Editing a minibinder against a DsrE family protein

The target is a DsrE family protein from unclassified Lebetimonas.

Target sequence: MKQEKWVMQLLEPSHYVHLFNMLHANMEEVDIKVVVVGGAVLPAFAHGHLKEKIEEFAAKGVDFNFCINSMHLLGLDSKDLPEGTSIASEGGLQAINAYRKAGYTYFVVA

Starting binder sequence: EEFLSRASMREFFIAVMEYLLYNSDDDDDDEEEIEEDFREGLALYLRVREDPSPETRLEFMRLMQRMLRRAQ

This is the structural model for those sequences.
Amino acid sequence: MKQEKWVMQLLEPSHYVHLFNMLHANMEEVDIKVVVVGGAVLPAFAHGHLKEKIEEFAAKGVDFNFCINSMHLLGLDSKDLPEGTSIASEGGLQAINAYRKAGYTYFVVA
Amino acid sequence: EEFLSRASMREFFIAVMEYLLYNSDDDDDDEEEIEEDFREGLALYLRVREDPSPETRLEFMRLMQRMLRRAQ
Repeated sequence: MKQEKWVMQLLEPSHYVHLFNMLHANMEEVDIKVVVVGGAVLPAFAHGHLKEKIEEFAAKGVDFNFCINSMHLLGLDSKDLPEGTSIASEGGLQAINAYRKAGYTYFVVA
Repeated sequence: EEFLSRASMREFFIAVMEYLLYNSDDDDDDEEEIEEDFREGLALYLRVREDPSPETRLEFMRLMQRMLRRAQ
């Protein structure tokens, strides 16, 4: 049973590699939720290396949540959502706050 | 070809981002430049979505070319 719970906000698309390194290092010990907001949402919705990495981590139990408002701003279609991930239908900040209320420690990926 | 469709520009931008993320130096010096490039690219991409004029699309394509040259 994992004893720590983290909710990680990914805002910058340039920080995906940092996110993946943090997931790789911690996901067996920590229950990790990722909330993707802003411009970081964009590269997850096209075929490519980033989407494949997201799907791999999701298959291993990392919950990814993509901000619906950011998807609309960027013109993204829910049919292109990475497999095994979710949409934060109330918005990314509301999802983060809900996780905080559920006991998740909040981090911003940098 | 002077311009790509809006969907092709999105896919091209994403491919450029992936290339830079996985082919940049390990040096911390490049991280701030990549970060700024991504922010500029996102702002211009959003502008193309609001104003898809040939001038705006050309600006976007020139930025993509500059980012790729920097990565060489």

All structures and binding outcomes here are computed predictions, and none is measured in an experiment.

Trial 1. The starting binder's Ile14 rests on target Leu42, Pro43 and Ala46, and its Leu46 on target Leu73. Does glutamate in place of Ile14, with methionine in place of Leu46, cost any predicted binding?

Prediction: Yes, a great deal. No reliable bound structure emerges. A charge against a nonpolar patch is a likely cause, though the methionine may contribute.

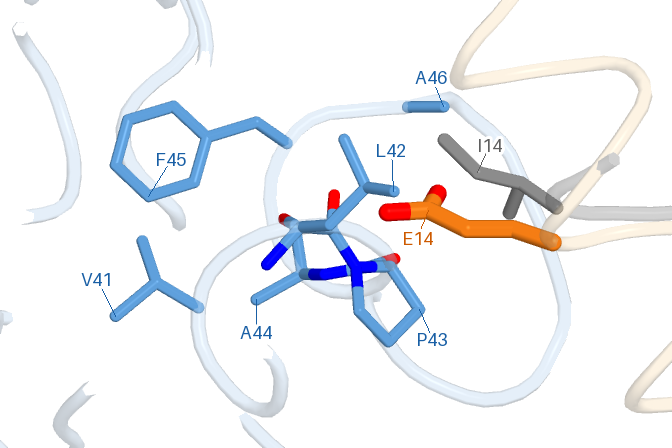
Glutamate in place of Ile14, overlaid on the earlier pose near target Leu42, Pro43 and Ala46, with the old side chain gray, the new orange and target residues blue. Throughout, dashed lines are the polar contacts of just the one model drawn; the text counts only contacts that most of the models share.

Trial 2. Binder Glu11 grazes target Ala46, Glu18 hydrogen-bonds to the backbone of target His49 and Leu50, and Phe38 covers target Pro13 and Ser14. With methionine in place of both glutamates and arginine in place of Phe38, would the modelled binder lose grip?

Prediction: Yes, its grip would loosen greatly, leaving its placement uncertain. Methionine cannot replicate those hydrogen bonds, and arginine probably suits the proline surface poorly.

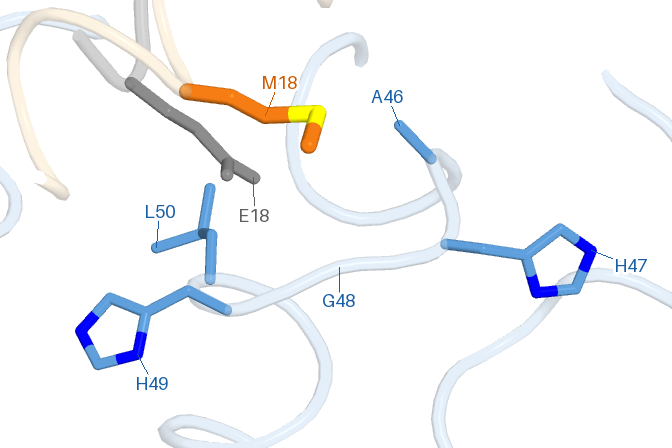
Methionine in place of Glu18, near target Gly48, His49 and Leu50.

Trial 3. Binder Phe13 and Ile14 both touch target Leu42, while Glu35 meets target Ser14 and hydrogen-bonds to His15. Do tyrosine in place of Phe13, valine in place of Ile14 and leucine in place of Glu35 weaken or strengthen predicted binding?

Prediction: They weaken it. Tyrosine and valine keep the old partners, but leucine loses the hydrogen bond, and binder Leu42 and Tyr45 lose packing. These losses seem to outweigh gains such as binder Arg10's salt bridge to target Asp80.

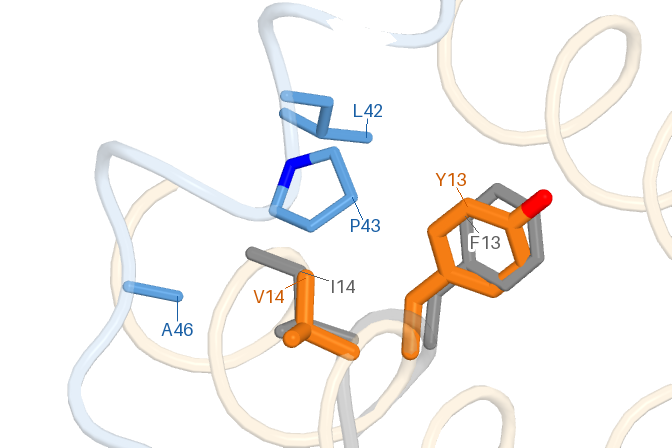
Valine in place of Ile14 and tyrosine in place of Phe13, near target Leu42, Pro43 and Ala46.

Trial 4. Binder Arg10 and Phe13 lie against target Leu42. If the binder carried tyrosine in place of each, would its predicted binding get stronger?

Prediction: No, it would weaken sharply, with no dependable complex. Tyr13 still allows docking in trial 3, so suspicion falls on replacing Arg10.

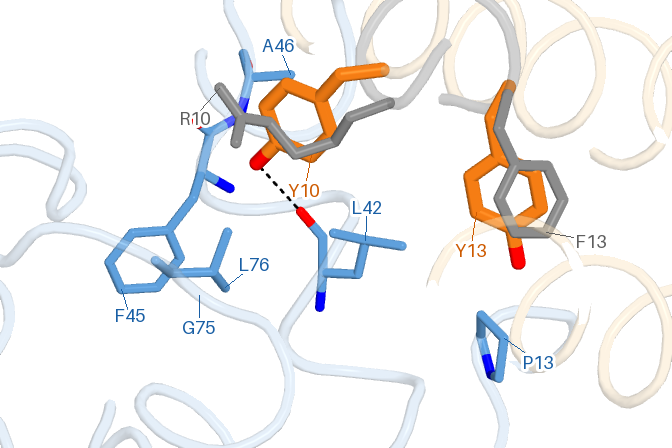
Tyrosines in place of Arg10 and Phe13, near target Leu42, Gly75 and Leu76.

Trial 5. Binder Glu18 bonds to the target backbone, while binder Phe38 and Leu42 share target Pro13. Could valine in place of Glu18, leucine in place of Phe38 and methionine in place of Leu42 give a tighter modelled hold?

Prediction: No, a far looser one, without a trustworthy pose. Valine's side chain cannot accept hydrogen bonds, and packing around the proline may also suffer.

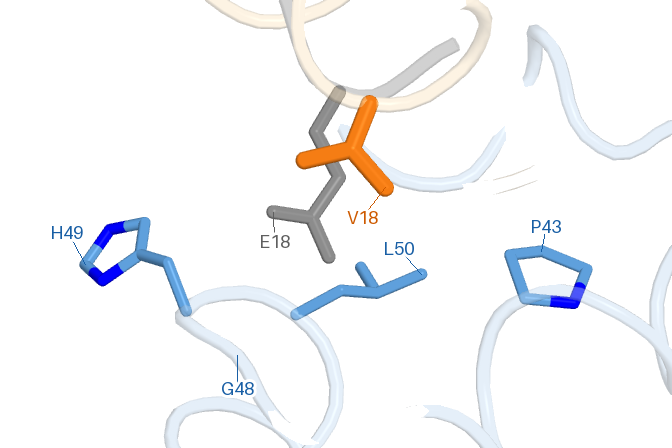
Valine in place of Glu18, near target Gly48, His49 and Leu50.

Trial 6. Binder Tyr22 contacts target Val17, His49 and Leu50, and Phe38 contacts target Pro13 and Ser14. Does alanine in place of Tyr22, with aspartate in place of Phe38, cost any predicted binding?

Prediction: Yes, much is lost, and the binder has no clear placement. Removing both rings probably strips away too much packing surface.

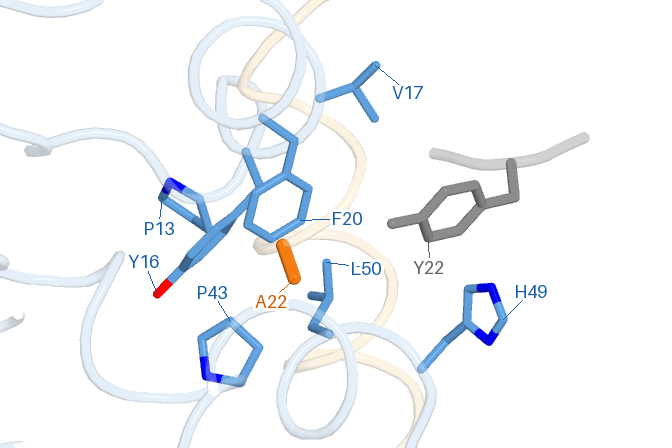
Alanine in place of Tyr22, overlaid on the earlier pose near target Val17, His49 and Leu50.

Trial 7. Binder Glu11 and Glu31 only brush target Ala46 and His18, respectively. With aspartate in place of Glu11 and leucine in place of Glu31, would the modelled binder lose grip?

Prediction: No, its grip stays about the same. Both contacts remain marginal, which may explain the tolerance. Neither edit is kept.

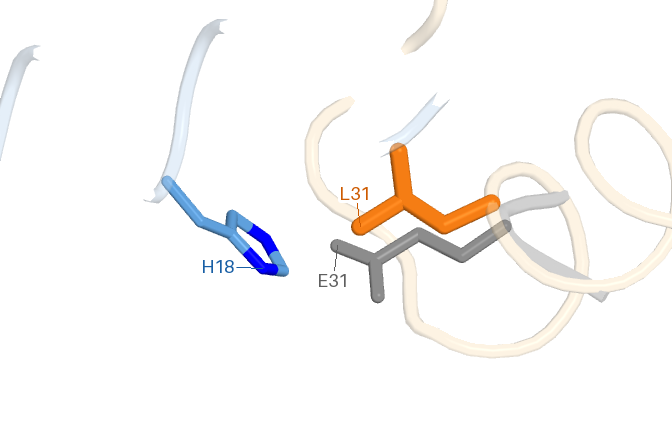
Leucine in place of Glu31, near target His18.

Trial 8. Binder Tyr22 sits against target Val17, His49 and Leu50, while Glu31 skims target His18. Do alanine in place of Tyr22 and glutamine in place of Glu31 weaken or strengthen predicted binding?

Prediction: They weaken it. Ala22 makes no lasting contact and Gln31 only faint ones, so the missing ring is the likely cost. The larger loss in trial 6 suggests that Asp38 does additional harm there.

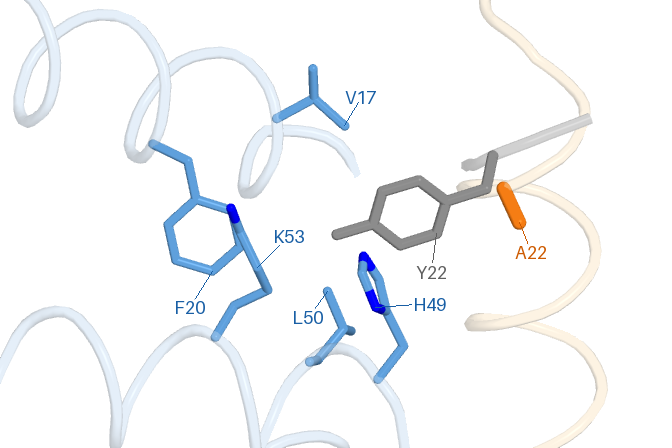
Alanine in place of Tyr22, near target Val17, His49 and Leu50.

Trial 9. Binder Glu18 and Arg49 hydrogen-bond to the target backbone, and Leu21 nestles against target Ser14, Val17 and Leu50. With isoleucine in place of Glu18 and tyrosine in place of both Leu21 and Arg49, would predicted binding get stronger?

Prediction: No, it would weaken greatly. No convincing complex forms, perhaps because hydrogen bonds vanish and Tyr21 crowds its site.

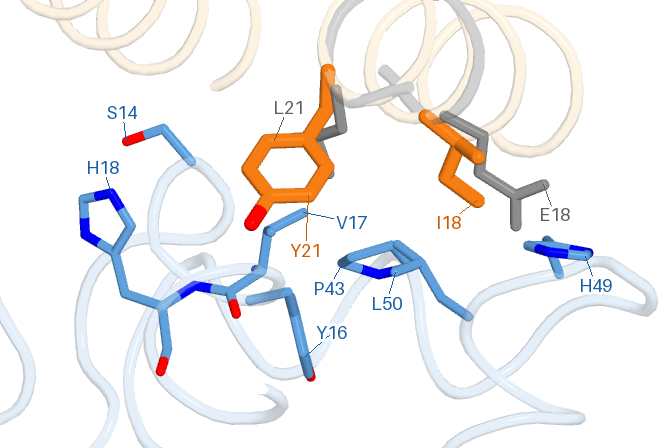
Isoleucine in place of Glu18 and tyrosine in place of Leu21, overlaid on the earlier pose near target Val17, His49 and Leu50.

Trial 10. Binder Glu18 and Tyr22 engage target His49 and Leu50, while Phe38 covers target Pro13. Could glutamine in place of Glu18, serine in place of Tyr22 and asparagine in place of Phe38 tighten the modelled hold?

Prediction: No, the hold is far looser and the pose unresolved. Losing a charge and two rings probably removes both anchoring and packing. The starting design remains the running best.

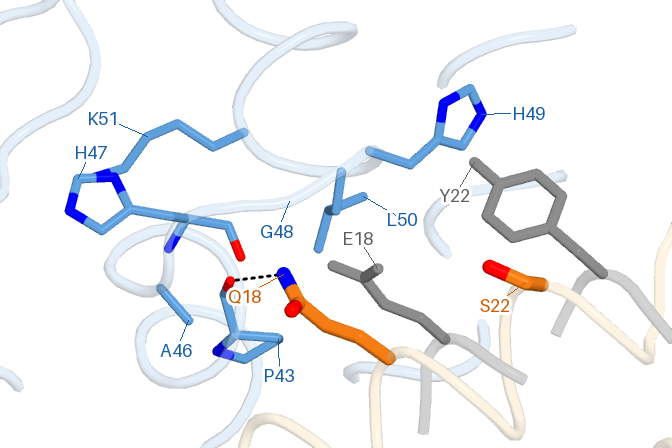
Glutamine in place of Glu18 and serine in place of Tyr22, near target Gly48, His49 and Leu50.

Trial 11. Binder Ile14 touches target Leu42, Pro43 and Ala46, whereas binder Asp25 has no regular partner. Does alanine in place of Ile14, with glutamate in place of Asp25, cost any predicted binding?

Prediction: No, it gains binding and becomes the running best. Ala14 keeps only target Pro43, Glu25 has no stable contact, and packing against target Leu50 recedes. Binder Arg10 and Glu11 now meet target Leu76 and Ala46, respectively. Alanine may let the helix resettle, but the contacts do not clearly explain the gain.

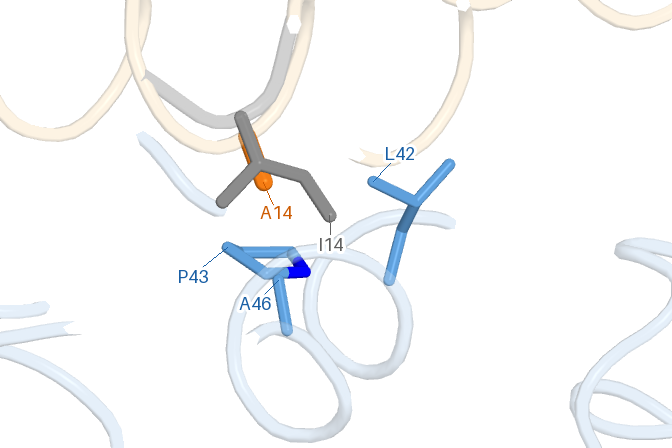
Alanine in place of Ile14, near target Leu42, Pro43 and Ala46.

Trial 12. Binder Glu18 bonds to the backbone of target His49 and Leu50, and binder Asn23 lacks a steady partner. With aspartate in place of Glu18 and arginine in place of Asn23, would the modelled binder lose grip?

Prediction: No, its grip would tighten, and both edits carry forward. Asp18 keeps both hydrogen bonds and adds packing against target Gly48. The shorter acid may fit more snugly, though Arg23 could help without any stable contact.

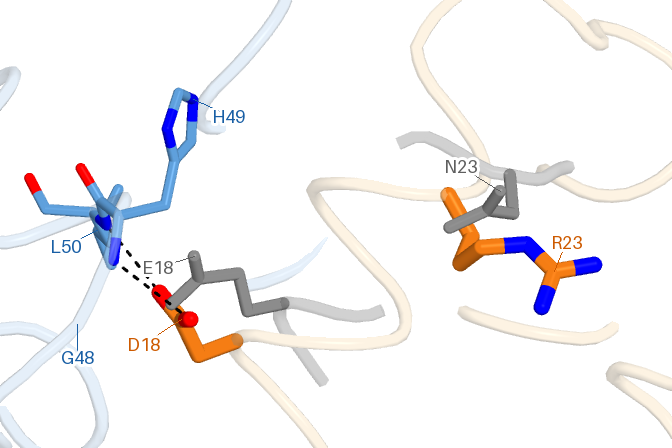
Aspartate in place of Glu18 and arginine in place of Asn23, with target Gly48, His49 and Leu50.

Trial 13. Binder Asp18 now holds that backbone, and Leu46 leans on target Leu73. Do serine in place of Asp18 and glutamine in place of Leu46 weaken or strengthen predicted binding?

Prediction: They weaken it greatly. Both new residues merely graze the target, and binder Arg39 loses its salt bridge to target Glu12. Serine is probably too short and lacks the useful charge, while glutamine may be too polar for a leucine partner.

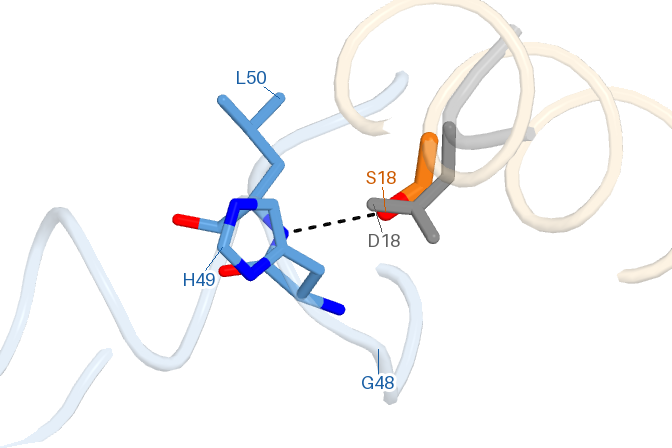
Serine in place of Asp18, near target Gly48, His49 and Leu50.

Trial 14. In the running best, Met17 contacts target Pro13, Leu42 and Pro43, and Glu25 now forms a salt bridge with target Lys53. With proline in place of Met17 and glutamine in place of Glu25, would predicted binding get stronger?

Prediction: No, it would fall steeply, with no credible pose. Proline likely distorts the first helix and removes central packing, and glutamine cannot form the salt bridge.

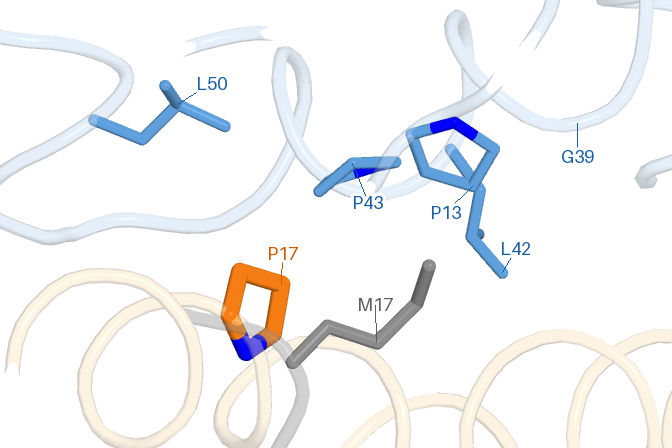
Proline in place of Met17, near target Pro13, Leu42 and Pro43.

Trial 15. Binder Tyr22 touches target His49, Glu25 pairs with target Lys53, and Glu35 lies on target Ser14 near Glu12. Could methionine in place of Tyr22, valine in place of Glu25 and alanine in place of Glu35 give a tighter modelled hold?

Prediction: No, the hold stays similar, and the edits are dropped. Met22 reaches target His49, Leu50 and Lys53, and Ala35 removes a like-charge pairing, but the lost salt bridge may cancel these benefits.

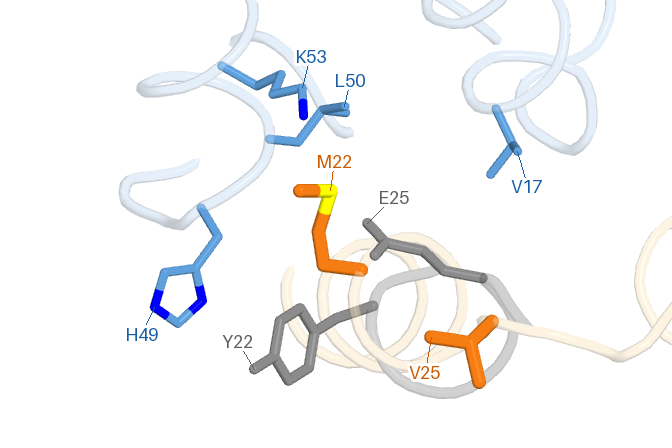
Methionine in place of Tyr22 and valine in place of Glu25, near target His49, Leu50 and Lys53.

Trial 16. Binder Phe13 rests on target Leu42, and binder Ser24 makes no consistent contact. Does leucine in place of Phe13, with methionine in place of Ser24, cost any predicted binding?

Prediction: No, it gains binding, and both edits stay. Leu13 keeps its partner, Met24 reaches target Val17, and binder Leu21 adds target Tyr16 and Pro43. Broader nonpolar coverage plausibly outweighs binder Arg49's lost packing against target Leu74.

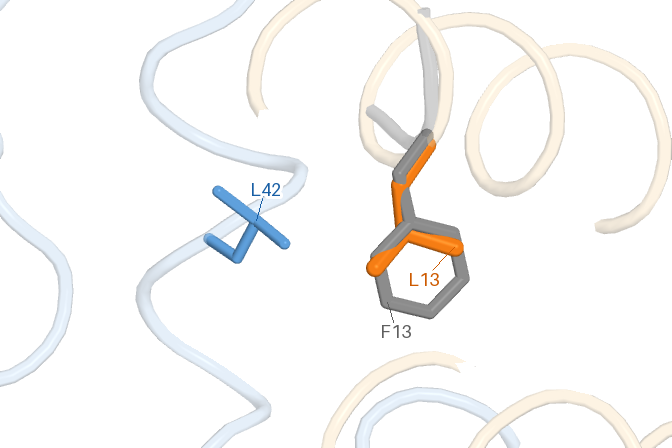
Leucine in place of Phe13, near target Leu42.

Trial 17. Binder Leu4 and Ser8 have no stable target contacts, while Glu35 still sits by target Ser14 and Glu12. With methionine in place of Leu4, glutamate in place of Ser8 and alanine in place of Glu35, would the modelled binder lose grip?

Prediction: No, its grip would tighten, and all three edits are kept. Met4 and Glu8 find no steady partners, and Ala35 only brushes target Ser14. Less repulsion from target Glu12 is a plausible reason, though Ala35 is never tested alone and brings no net gain alongside the edits of trial 15.

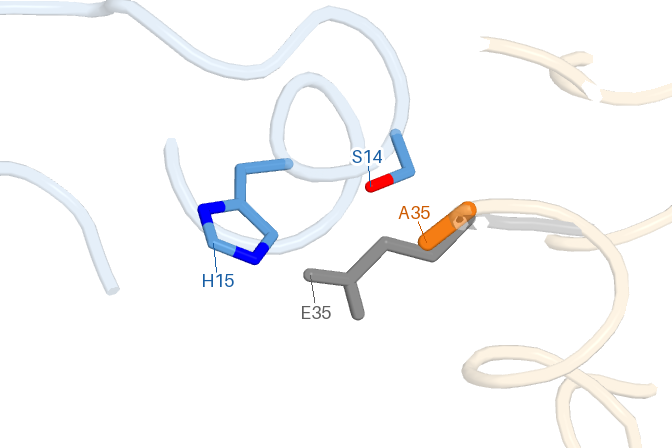
Alanine in place of Glu35, near target Ser14 and His15.

The overall best design combines the edits of trials 11, 12, 16 and 17, and is predicted to bind far better than the start, with a confidently modelled interface.

Final sequence: EEFMSRAEMREFLAAVMDYLLYRMEDDDDDEEEIAEDFREGLALYLRVREDPSPETRLEFMRLMQRMLRRAQ

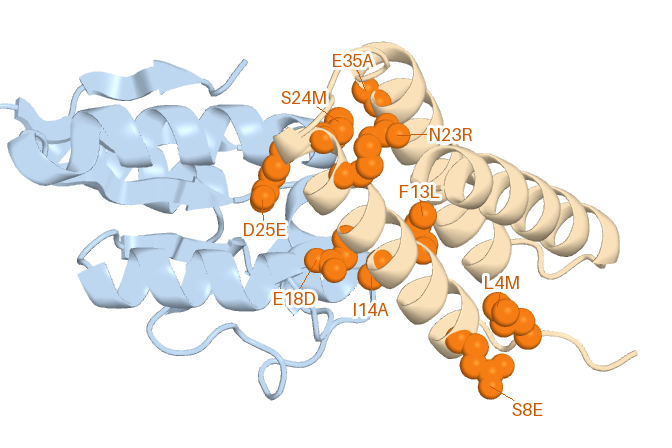
The final complex, with the target pale blue, the binder pale orange and side chains that differ from the start as orange spheres.

The predictions favor an acid at binder position 18, aspartate in the best design, to hydrogen-bond with the backbone of target His49 and Leu50. They also favor nonpolar coverage of target Pro13, Val17, Leu42 and Pro43 by binder Leu13, Met17, Leu21, Met24, Phe38 and Leu42, with alanine sufficient at 14 and a large side chain at 22. Binder Arg10, Tyr45, Leu46 and Arg49 hold the target stretch from Leu73 to Leu76, while binder Arg39 and Glu25 pair with target Glu12 and Lys53, respectively.

The predictions disfavor a neutral residue at binder position 18, an acid at 14, proline at 17, replacing Arg10 or Phe38, and possibly an acid at 35 beside target Glu12. Because every trial combines edits, each of these preferences remains an inference.